Scientist: The target is an AsnC family protein from Actinomycetes: MVDTTTNDPNDPVGHLVALRAVAEARRDLDDREYFHVLQARALGVSWEGIASALGVSRQAVHRRFRRRIAGDALATS

The starting antibody Fv, numbered sequentially along each chain, is: VH: QVQLQQPGTDLVKPGASVKLSCKASGYNFKYYAMHWVKQRPGQGLEWIGNIYPLFDNINQNEKFKNKATLTVDKSSSTAYMHLSSLTSEDSAVYYCAIGPLAPAYWGQGTTLTVSS VL: DIVMTQSQKFMSTSVGDRVSVTCKASQNVNKNVAWYQQKPGQSPKALIYSASNRYSGVPDRFTGSGSGTDFTLTISDVQSEDLTEYFCEQYYPSSSTFGGGTKLEIK

Predicted structure:
Amino acid sequence: MVDTTTNDPNDPVGHLVALRAVAEARRDLDDREYFHVLQARALGVSWEGIASALGVSRQAVHRRFRRRIAGDALATS
Amino acid sequence: QVQLQQPGTDLVKPGASVKLSCKASGYNFKYYAMHWVKQRPGQGLEWIGNIYPLFDNINQNEKFKNKATLTVDKSSSTAYMHLSSLTSEDSAVYYCAIGPLAPAYWGQGTTLTVSS
Amino acid sequence: DIVMTQSQKFMSTSVGDRVSVTCKASQNVNKNVAWYQQKPGQSPKALIYSASNRYSGVPDRFTGSGSGTDFTLTISDVQSEDLTEYFCEQYYPSSSTFGGGTKLEIK
């Protein structure tokens, strides 16, 4: 879990430091999500299966990853 | 387009070490394992290991556990293989290769010659 | 370690023929098998992944089949450029081994 607390809640620099930590954690989770989407697709998992695992609609998953996958030469084998 | 650039040749003395490079382009480097494969002259392919840049996870053929060390530099999209304590048995072509599962794209290979 | 055995090191065939290259795994590898073509002086070229899926640009005359321990690369209507060497590879679950190779030669 990323620590987003600050030592002085009245110091704006402390909040900026916490936000950088949040952004880094979000990028890490995004990277991990995409990696597993790529691996699942390479193994033949349907977009429906991926959507179910992520707890979102098939349409949302397909829209979210369609462009990124289409532009990735390794992903379209 | 996927490209894996390897130096063509390297000549080293027995007992030395060498660091072979594989510069990748045309795909998102961090999401795919880079494989390394050895081929001695006139012989078959021998898998050395792979490295997943996103996690720094390494899987390696036990035969090469004390011979080869795999690393990556994500900022330069470059994979490296360090070979130590070189002998004539290490003279071979070394390939890097990439794919979502099995190696799909291969570099041209580096011919390593270990000569006294 | 999983051993991949290509029992025929050399196979003779003719242009226009159908030839099958076999590969046997020492234990169940599911469908985690790939096939490669290698011409002299060149790097390997990927043909098949997951036992039976052709990579883009690979001619239809190359077909892969098998599951578990027995795998086959079949080349129908053999062309002169196909008379070269073929390797199988298993990649299950997190490591890899190659077969010893099979060289197709003109009969």

Colleague: Every structure and outcome here is a computed prediction, not a laboratory measurement.

Scientist: The first trial changes VH tyrosine 27 to arginine and tyrosine 31 to serine. Is this variant predicted to bind more tightly than the starting design?

Colleague: No, less tightly, so the start remains the running best. In CDR-H1, Tyr27 rests against target Leu74, while Tyr31 hydrogen-bonds to target Asp31 and Arg68 and lies against Tyr34, Phe35 and Leu38. The variant cannot be placed reliably, but removing both rings plausibly costs that packing.

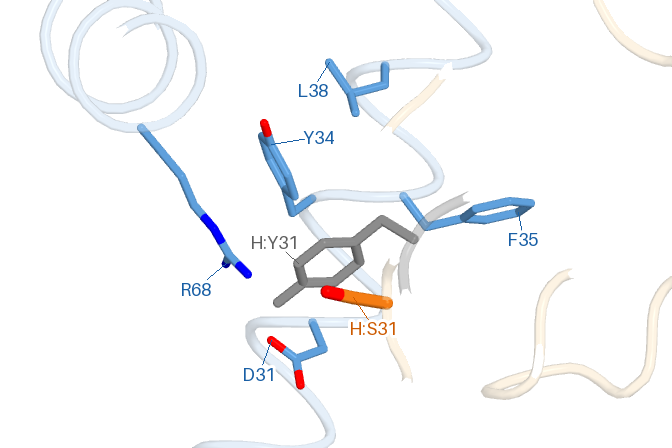
VH tyrosine 31 to serine, with the old side chain gray, the new one orange, and target Asp31, Tyr34, Phe35, Leu38 and Arg68 blue. These views use one predicted model apiece and draw its polar contacts as dashes; the text follows the consensus of the predictions, so the two can differ.

Scientist: Should I prioritize VH tyrosine 31 to tryptophan with leucine 101 to phenylalanine?

Colleague: No, predicted binding falls sharply. Leu101, in CDR-H3, touches target Ala42 and Leu43. Both replacements are bulkier and may crowd the target, though no dependable structure emerges to show it.

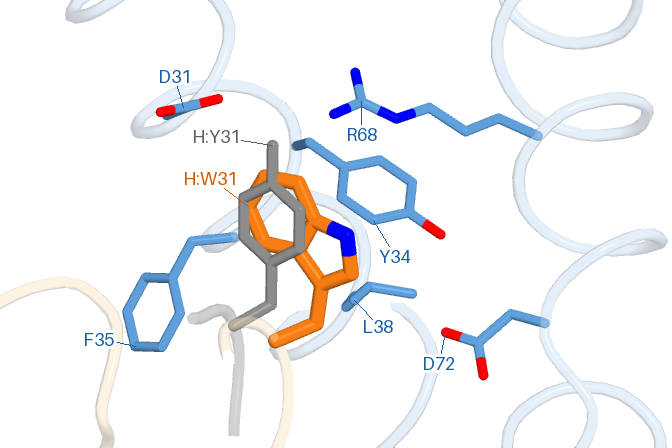
VH tyrosine 31 to tryptophan, with target Asp31, Tyr34, Phe35, Leu38, Arg68 and Asp72.

Scientist: Do VH tyrosine 31 to phenylalanine and tyrosine 32 to histidine undermine what the running best does well?

Colleague: No, they build on it in the prediction, and this becomes the running best. Phe31 gives up tyrosine's hydrogen bonds but keeps its packing on target Asp31, Tyr34, Phe35 and Leu38. His32 retains the hydrogen bond to target Asp72 and the contact with Leu74, but leaves Leu38. VH Pro100 also loses a backbone hydrogen bond to target Gln39. These losses don't explain the gain, though they suggest that the ring at 31 matters more than its hydroxyl.

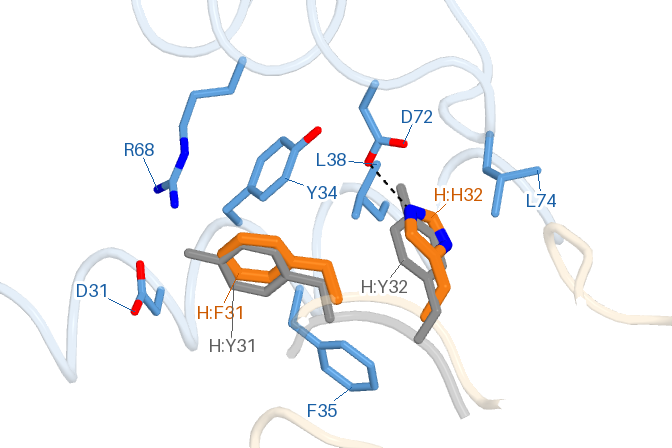
VH tyrosine 31 to phenylalanine and tyrosine 32 to histidine, with target Asp31, Tyr34, Phe35, Leu38, Asp72 and Leu74.

Scientist: With VH lysine 30 to histidine and phenylalanine 55 to isoleucine, is the modelled binding tighter than the running best's?

Colleague: No, much weaker. Lys30 forms a salt bridge with target Asp31, and Phe55, in CDR-H2, leans on target Arg32 and Phe35. The variant's position is uncertain, but histidine is shorter than lysine and mostly neutral, and isoleucine has no flat aromatic face. Either could be responsible.

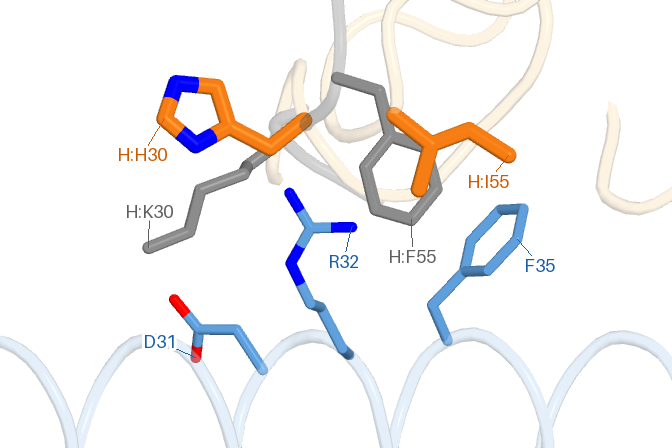
VH phenylalanine 55 to isoleucine and lysine 30 to histidine, with target Asp31, Arg32 and Phe35.

Scientist: Is VH glycine 26 to asparagine with isoleucine 98 to phenylalanine worth prioritizing?

Colleague: No, expected binding drops steeply. Gly26 only grazes target Ala73, while Ile98, in CDR-H3, sits against target Leu74. With no trustworthy model of the new complex, I can only infer that a ring is too large there, or that the loop needs glycine's backbone freedom.

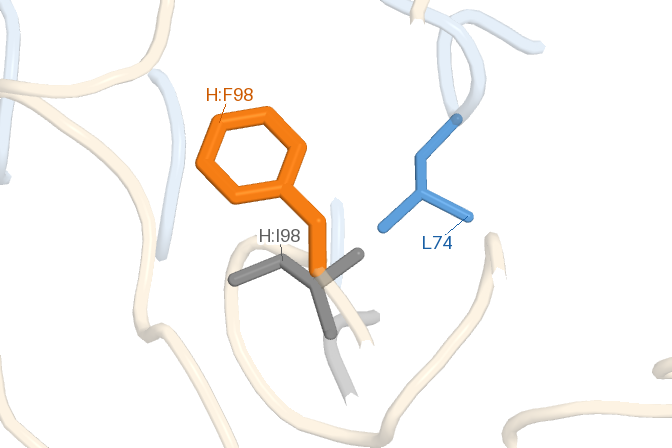
VH isoleucine 98 to phenylalanine, with target Leu74.

Scientist: Would VH phenylalanine 31 to alanine and tyrosine 52 to serine undermine the running best?

Colleague: Yes, severely, by the prediction, and the binder's placement becomes unclear. Phe31 and the CDR-H2 residue Tyr52 both contact target Phe35. Such small replacements would probably leave that hydrophobic ring poorly covered.

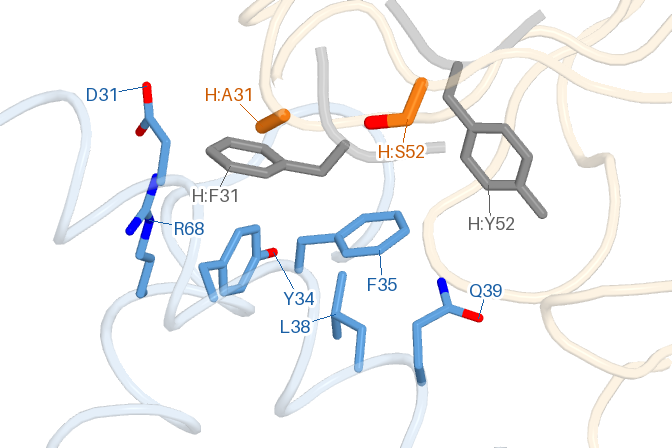
VH phenylalanine 31 to alanine and tyrosine 52 to serine, with target Asp31, Tyr34, Phe35 and Leu38.

Scientist: Does VH phenylalanine 31 to leucine with leucine 101 to methionine give tighter predicted binding?

Colleague: No, far weaker, with no settled binding geometry. Both positions stay hydrophobic, so that alone seems insufficient. Leucine may not match the ring's spread across target Tyr34, Phe35 and Leu38, or flexible methionine may fit Ala42 and Leu43 less well.

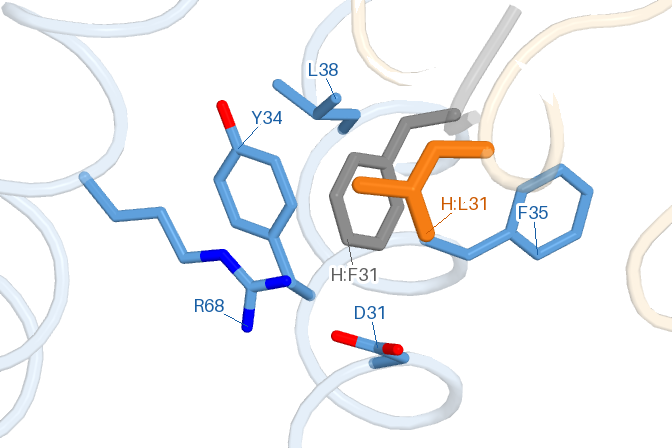
VH phenylalanine 31 to leucine, with target Asp31, Tyr34, Phe35, Leu38 and Arg68.

Scientist: Should I put VH tyrosine 27 to asparagine with asparagine 28 to leucine high on my list?

Colleague: No, computed binding falls a long way. In the running best, Tyr27 meets target Leu74 and Asn28 meets target Asp72. The new contacts are unresolved, but the mutations would put a polar group by the leucine and a greasy one by the aspartate, both plausible mismatches.

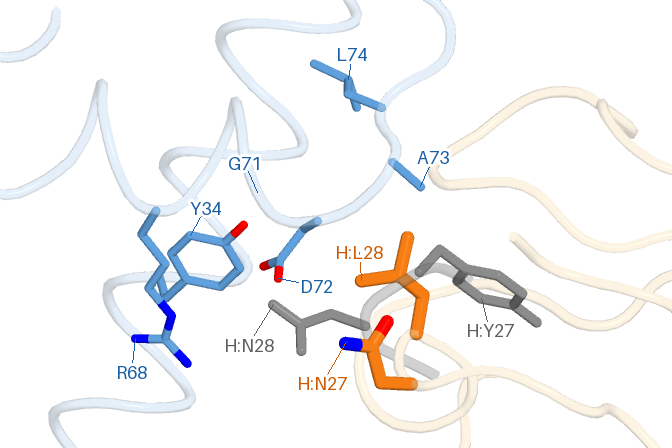
VH asparagine 28 to leucine and tyrosine 27 to asparagine, with target Arg68, Asp72, Ala73 and Leu74.

Scientist: This trial changes VH asparagine 28 to glutamine, phenylalanine 31 to isoleucine, phenylalanine 55 to leucine and isoleucine 98 to threonine. Does that undermine the running best?

Colleague: Yes, predicted binding declines. The mutations remove two rings from around target Phe35, lengthen the side chain by Asp72 and put a smaller, more polar one by Leu74. Poorer packing is a reasonable guess, but there is no reliable structure and no single mutation can be blamed.

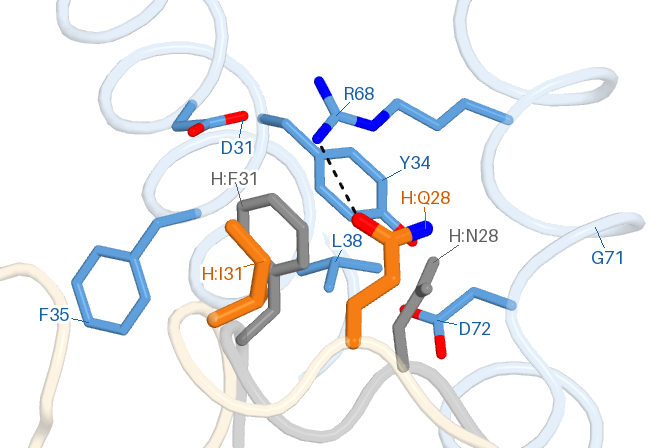
VH phenylalanine 31 to isoleucine and asparagine 28 to glutamine, with target Asp31, Tyr34, Phe35, Leu38 and Asp72.

Scientist: Is a variant with VH tyrosine 27 to phenylalanine and tyrosine 52 to phenylalanine expected to bind more tightly?

Colleague: No, much less tightly, and it finds no convincing position on the target. Only two hydroxyls go, and neither tyrosine shows a hydrogen bond to the target, just packing on its Leu74 and Phe35 respectively. The contacts don't explain this result.

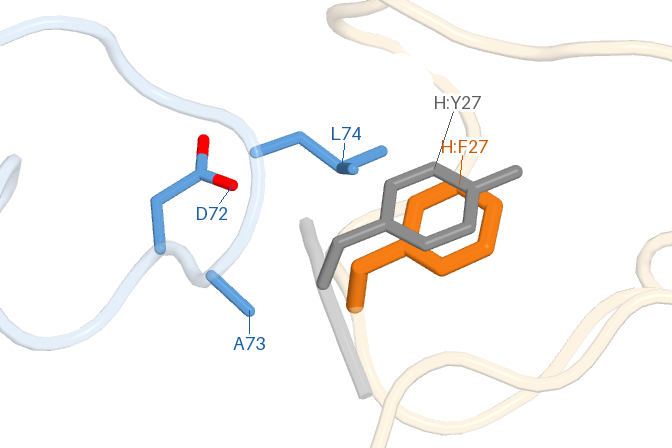
VH tyrosine 27 to phenylalanine, with target Asp72, Ala73 and Leu74.

Scientist: Should I prioritize VH histidine 32 to phenylalanine, phenylalanine 55 to tyrosine, proline 100 to isoleucine and tyrosine 105 to glutamate together?

Colleague: Yes, predicted binding rises, and all four enter the running best. Phe32 loses the hydrogen bond to target Asp72 but adds contacts with Leu38 and Ala75. Tyr55 keeps target Arg32 and Phe35 and gains a hydrogen bond to His36. Where proline only brushed the target, Ile100 nestles against Leu38, Gln39 and Ala42 and restores the backbone hydrogen bond to Gln39.

Meanwhile Glu105 largely gives up tyrosine's contact with target Leu74, and VH Phe31 leaves target Leu38. The added packing and hydrogen bonds probably outweigh these losses, but the credit belongs to the set.

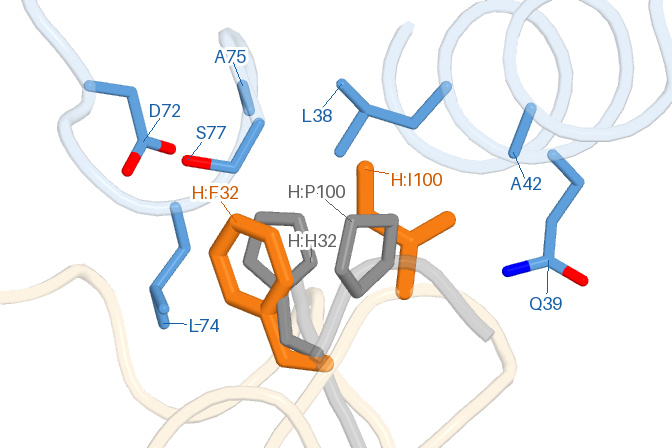
VH proline 100 to isoleucine and histidine 32 to phenylalanine, with target Leu38, Gln39, Ala42, Asp72, Leu74 and Ala75.

Scientist: Do VH phenylalanine 31 to tyrosine and tyrosine 55 to phenylalanine undercut the running best?

Colleague: Yes, modelled binding weakens. Tyr31 regains its hydrogen bonds to target Asp31 and Arg68 but loses contact with Phe35, and Phe55 no longer reaches target His36. VL Tyr49 picks up a hydrogen bond to the backbone of target Ser77, yet the new bonds apparently don't compensate. One possible reason is that polar groups must shed water to form them.

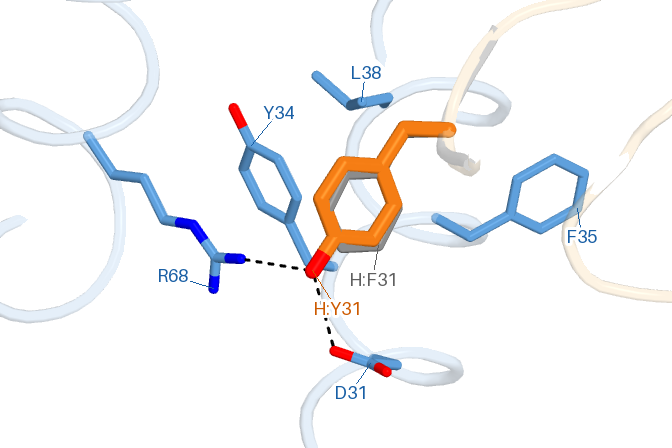
VH phenylalanine 31 to tyrosine, with target Asp31, Tyr34, Phe35, Leu38 and Arg68.

Scientist: Do VH leucine 101 to tyrosine and VL tyrosine 55 to histidine tighten predicted binding?

Colleague: No, they loosen it. Tyr101 keeps target Ala42 and Leu43 and hydrogen-bonds to Gln39, including its backbone. But neighboring VH Ile100 loses its own bond to Gln39 and its contact with Leu38, perhaps because the ring displaces it. In CDR-L2, His55 scarcely reaches target Ser77, which the tyrosine rested on.

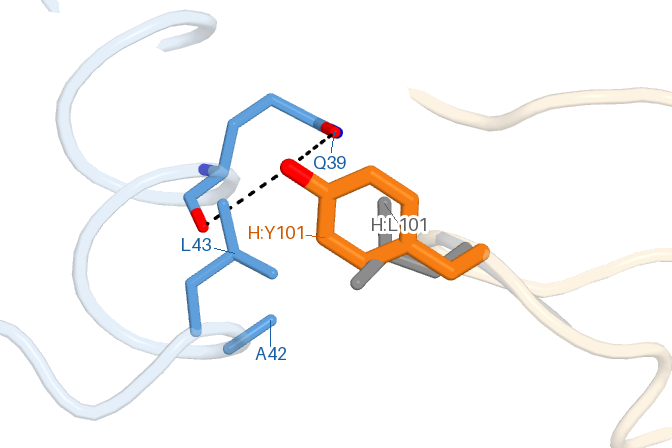
VH leucine 101 to tyrosine, with target Gln39, Ala42 and Leu43.

Scientist: Does VH alanine 104 to valine with VL tyrosine 49 to valine deserve priority?

Colleague: Yes, expected binding improves, making this the running best. Ala104, in CDR-H3, has no consistent target contact, and the framework residue Tyr49 only skims target Ser77. Both valines now press against that serine. One side chain grows while the other shrinks, which suggests a better shape match around the end of the target chain.

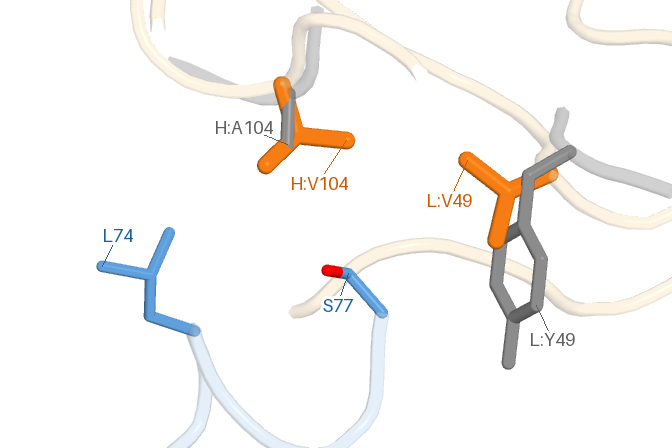
VH alanine 104 to valine and VL tyrosine 49 to valine, with target Leu74 and Ser77.

Scientist: Would VH tyrosine 52 to serine and tyrosine 55 to phenylalanine erode the running best's strengths?

Colleague: Yes, predicted binding falls. Ser52 makes no lasting contact where tyrosine met target Phe35, Phe55 loses the hydrogen bond to target His36, and VH Leu54 comes away from target Arg32. Together these losses probably loosen CDR-H2's hold on the helix.

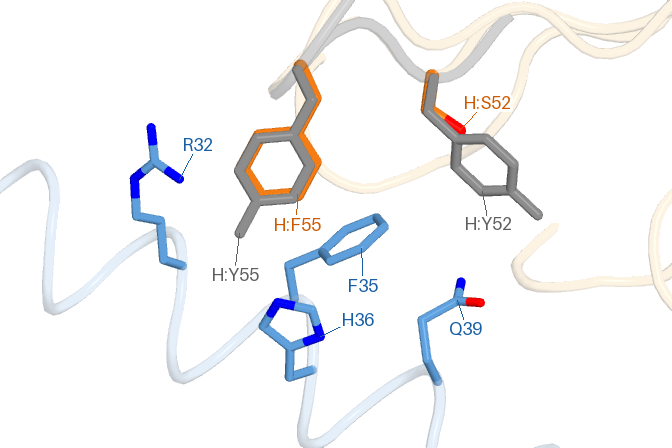
VH tyrosine 55 to phenylalanine and tyrosine 52 to serine, with target Arg32, Phe35, His36 and Gln39.

Scientist: Take VH phenylalanine 31 to tryptophan, phenylalanine 32 to valine, leucine 101 to isoleucine and glutamate 105 to tyrosine. Is that variant predicted to bind more tightly?

Colleague: No, far less tightly, and its placement is unreliable. Tryptophan may crowd target Tyr34 and Phe35, valine may be too short to span Leu38, Leu74 and Ala75, and isoleucine alters the shape facing Ala42 and Leu43. Whether tyrosine recovers its contact with target Leu74 is unknown.

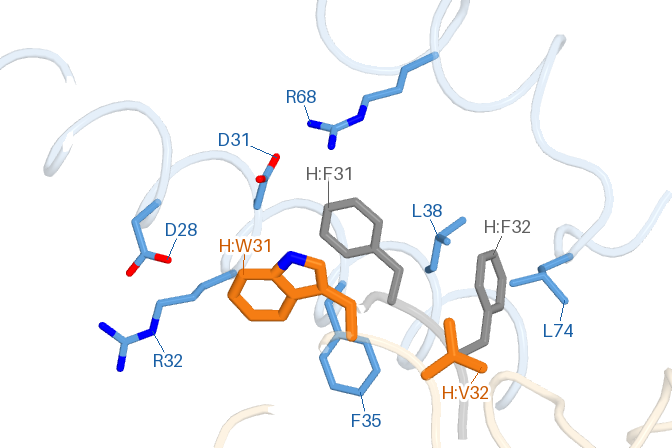
VH phenylalanine 31 to tryptophan and phenylalanine 32 to valine, with target Asp31, Phe35, Leu38 and Leu74.

Scientist: Which design is best overall?

Colleague: The one from the trial that adds the two valines: VH: QVQLQQPGTDLVKPGASVKLSCKASGYNFKFFAMHWVKQRPGQGLEWIGNIYPLYDNINQNEKFKNKATLTVDKSSSTAYMHLSSLTSEDSAVYYCAIGILAPVEWGQGTTLTVSS VL: DIVMTQSQKFMSTSVGDRVSVTCKASQNVNKNVAWYQQKPGQSPKALIVSASNRYSGVPDRFTGSGSGTDFTLTISDVQSEDLTEYFCEQYYPSSSTFGGGTKLEIK

It differs from the start by VH Phe31, Phe32, Tyr55, Ile100, Val104 and Glu105, and VL Val49. Its predicted binding is far better, though confidence in the modelled interface is only moderate.

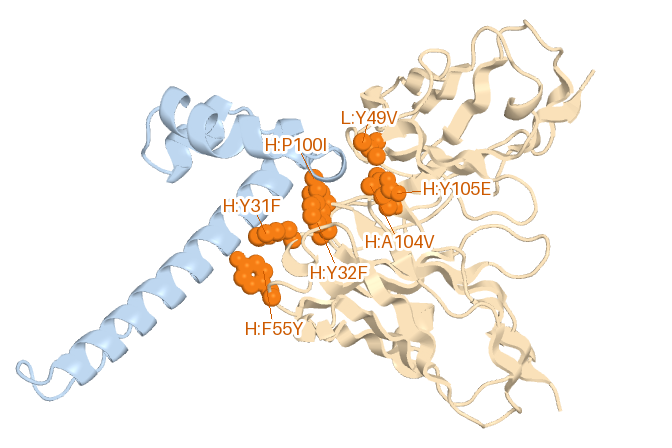
The final complex, with the target pale blue, the binder pale orange and side chains that differ from the start as orange spheres.

Scientist: So what does this target want from a binder?

Colleague: The predictions favor aromatic rings around target Phe35: VH Phe31, Tyr52 and Tyr55, the last also hydrogen-bonding to target His36. Nearby, VH Leu54 adds packing and Lys30 supplies a positive charge for target Asp31. Farther along the helix, they favor aliphatic VH Ile100 and Leu101 against target Leu38, Gln39, Ala42 and Leu43, with VL Tyr92 also on Leu43. Target Leu74 is covered by VH Tyr27, Phe32 and Ile98, and target Ser77 suits compact valines at VH 104 and VL 49.

They disfavor designs that put tryptophan or a nonaromatic residue at VH 31, replace Tyr27, Tyr52 or Leu101, or gain hydrogen bonds at the expense of packing. Every trial combines mutations, so these preferences are inferences about each position.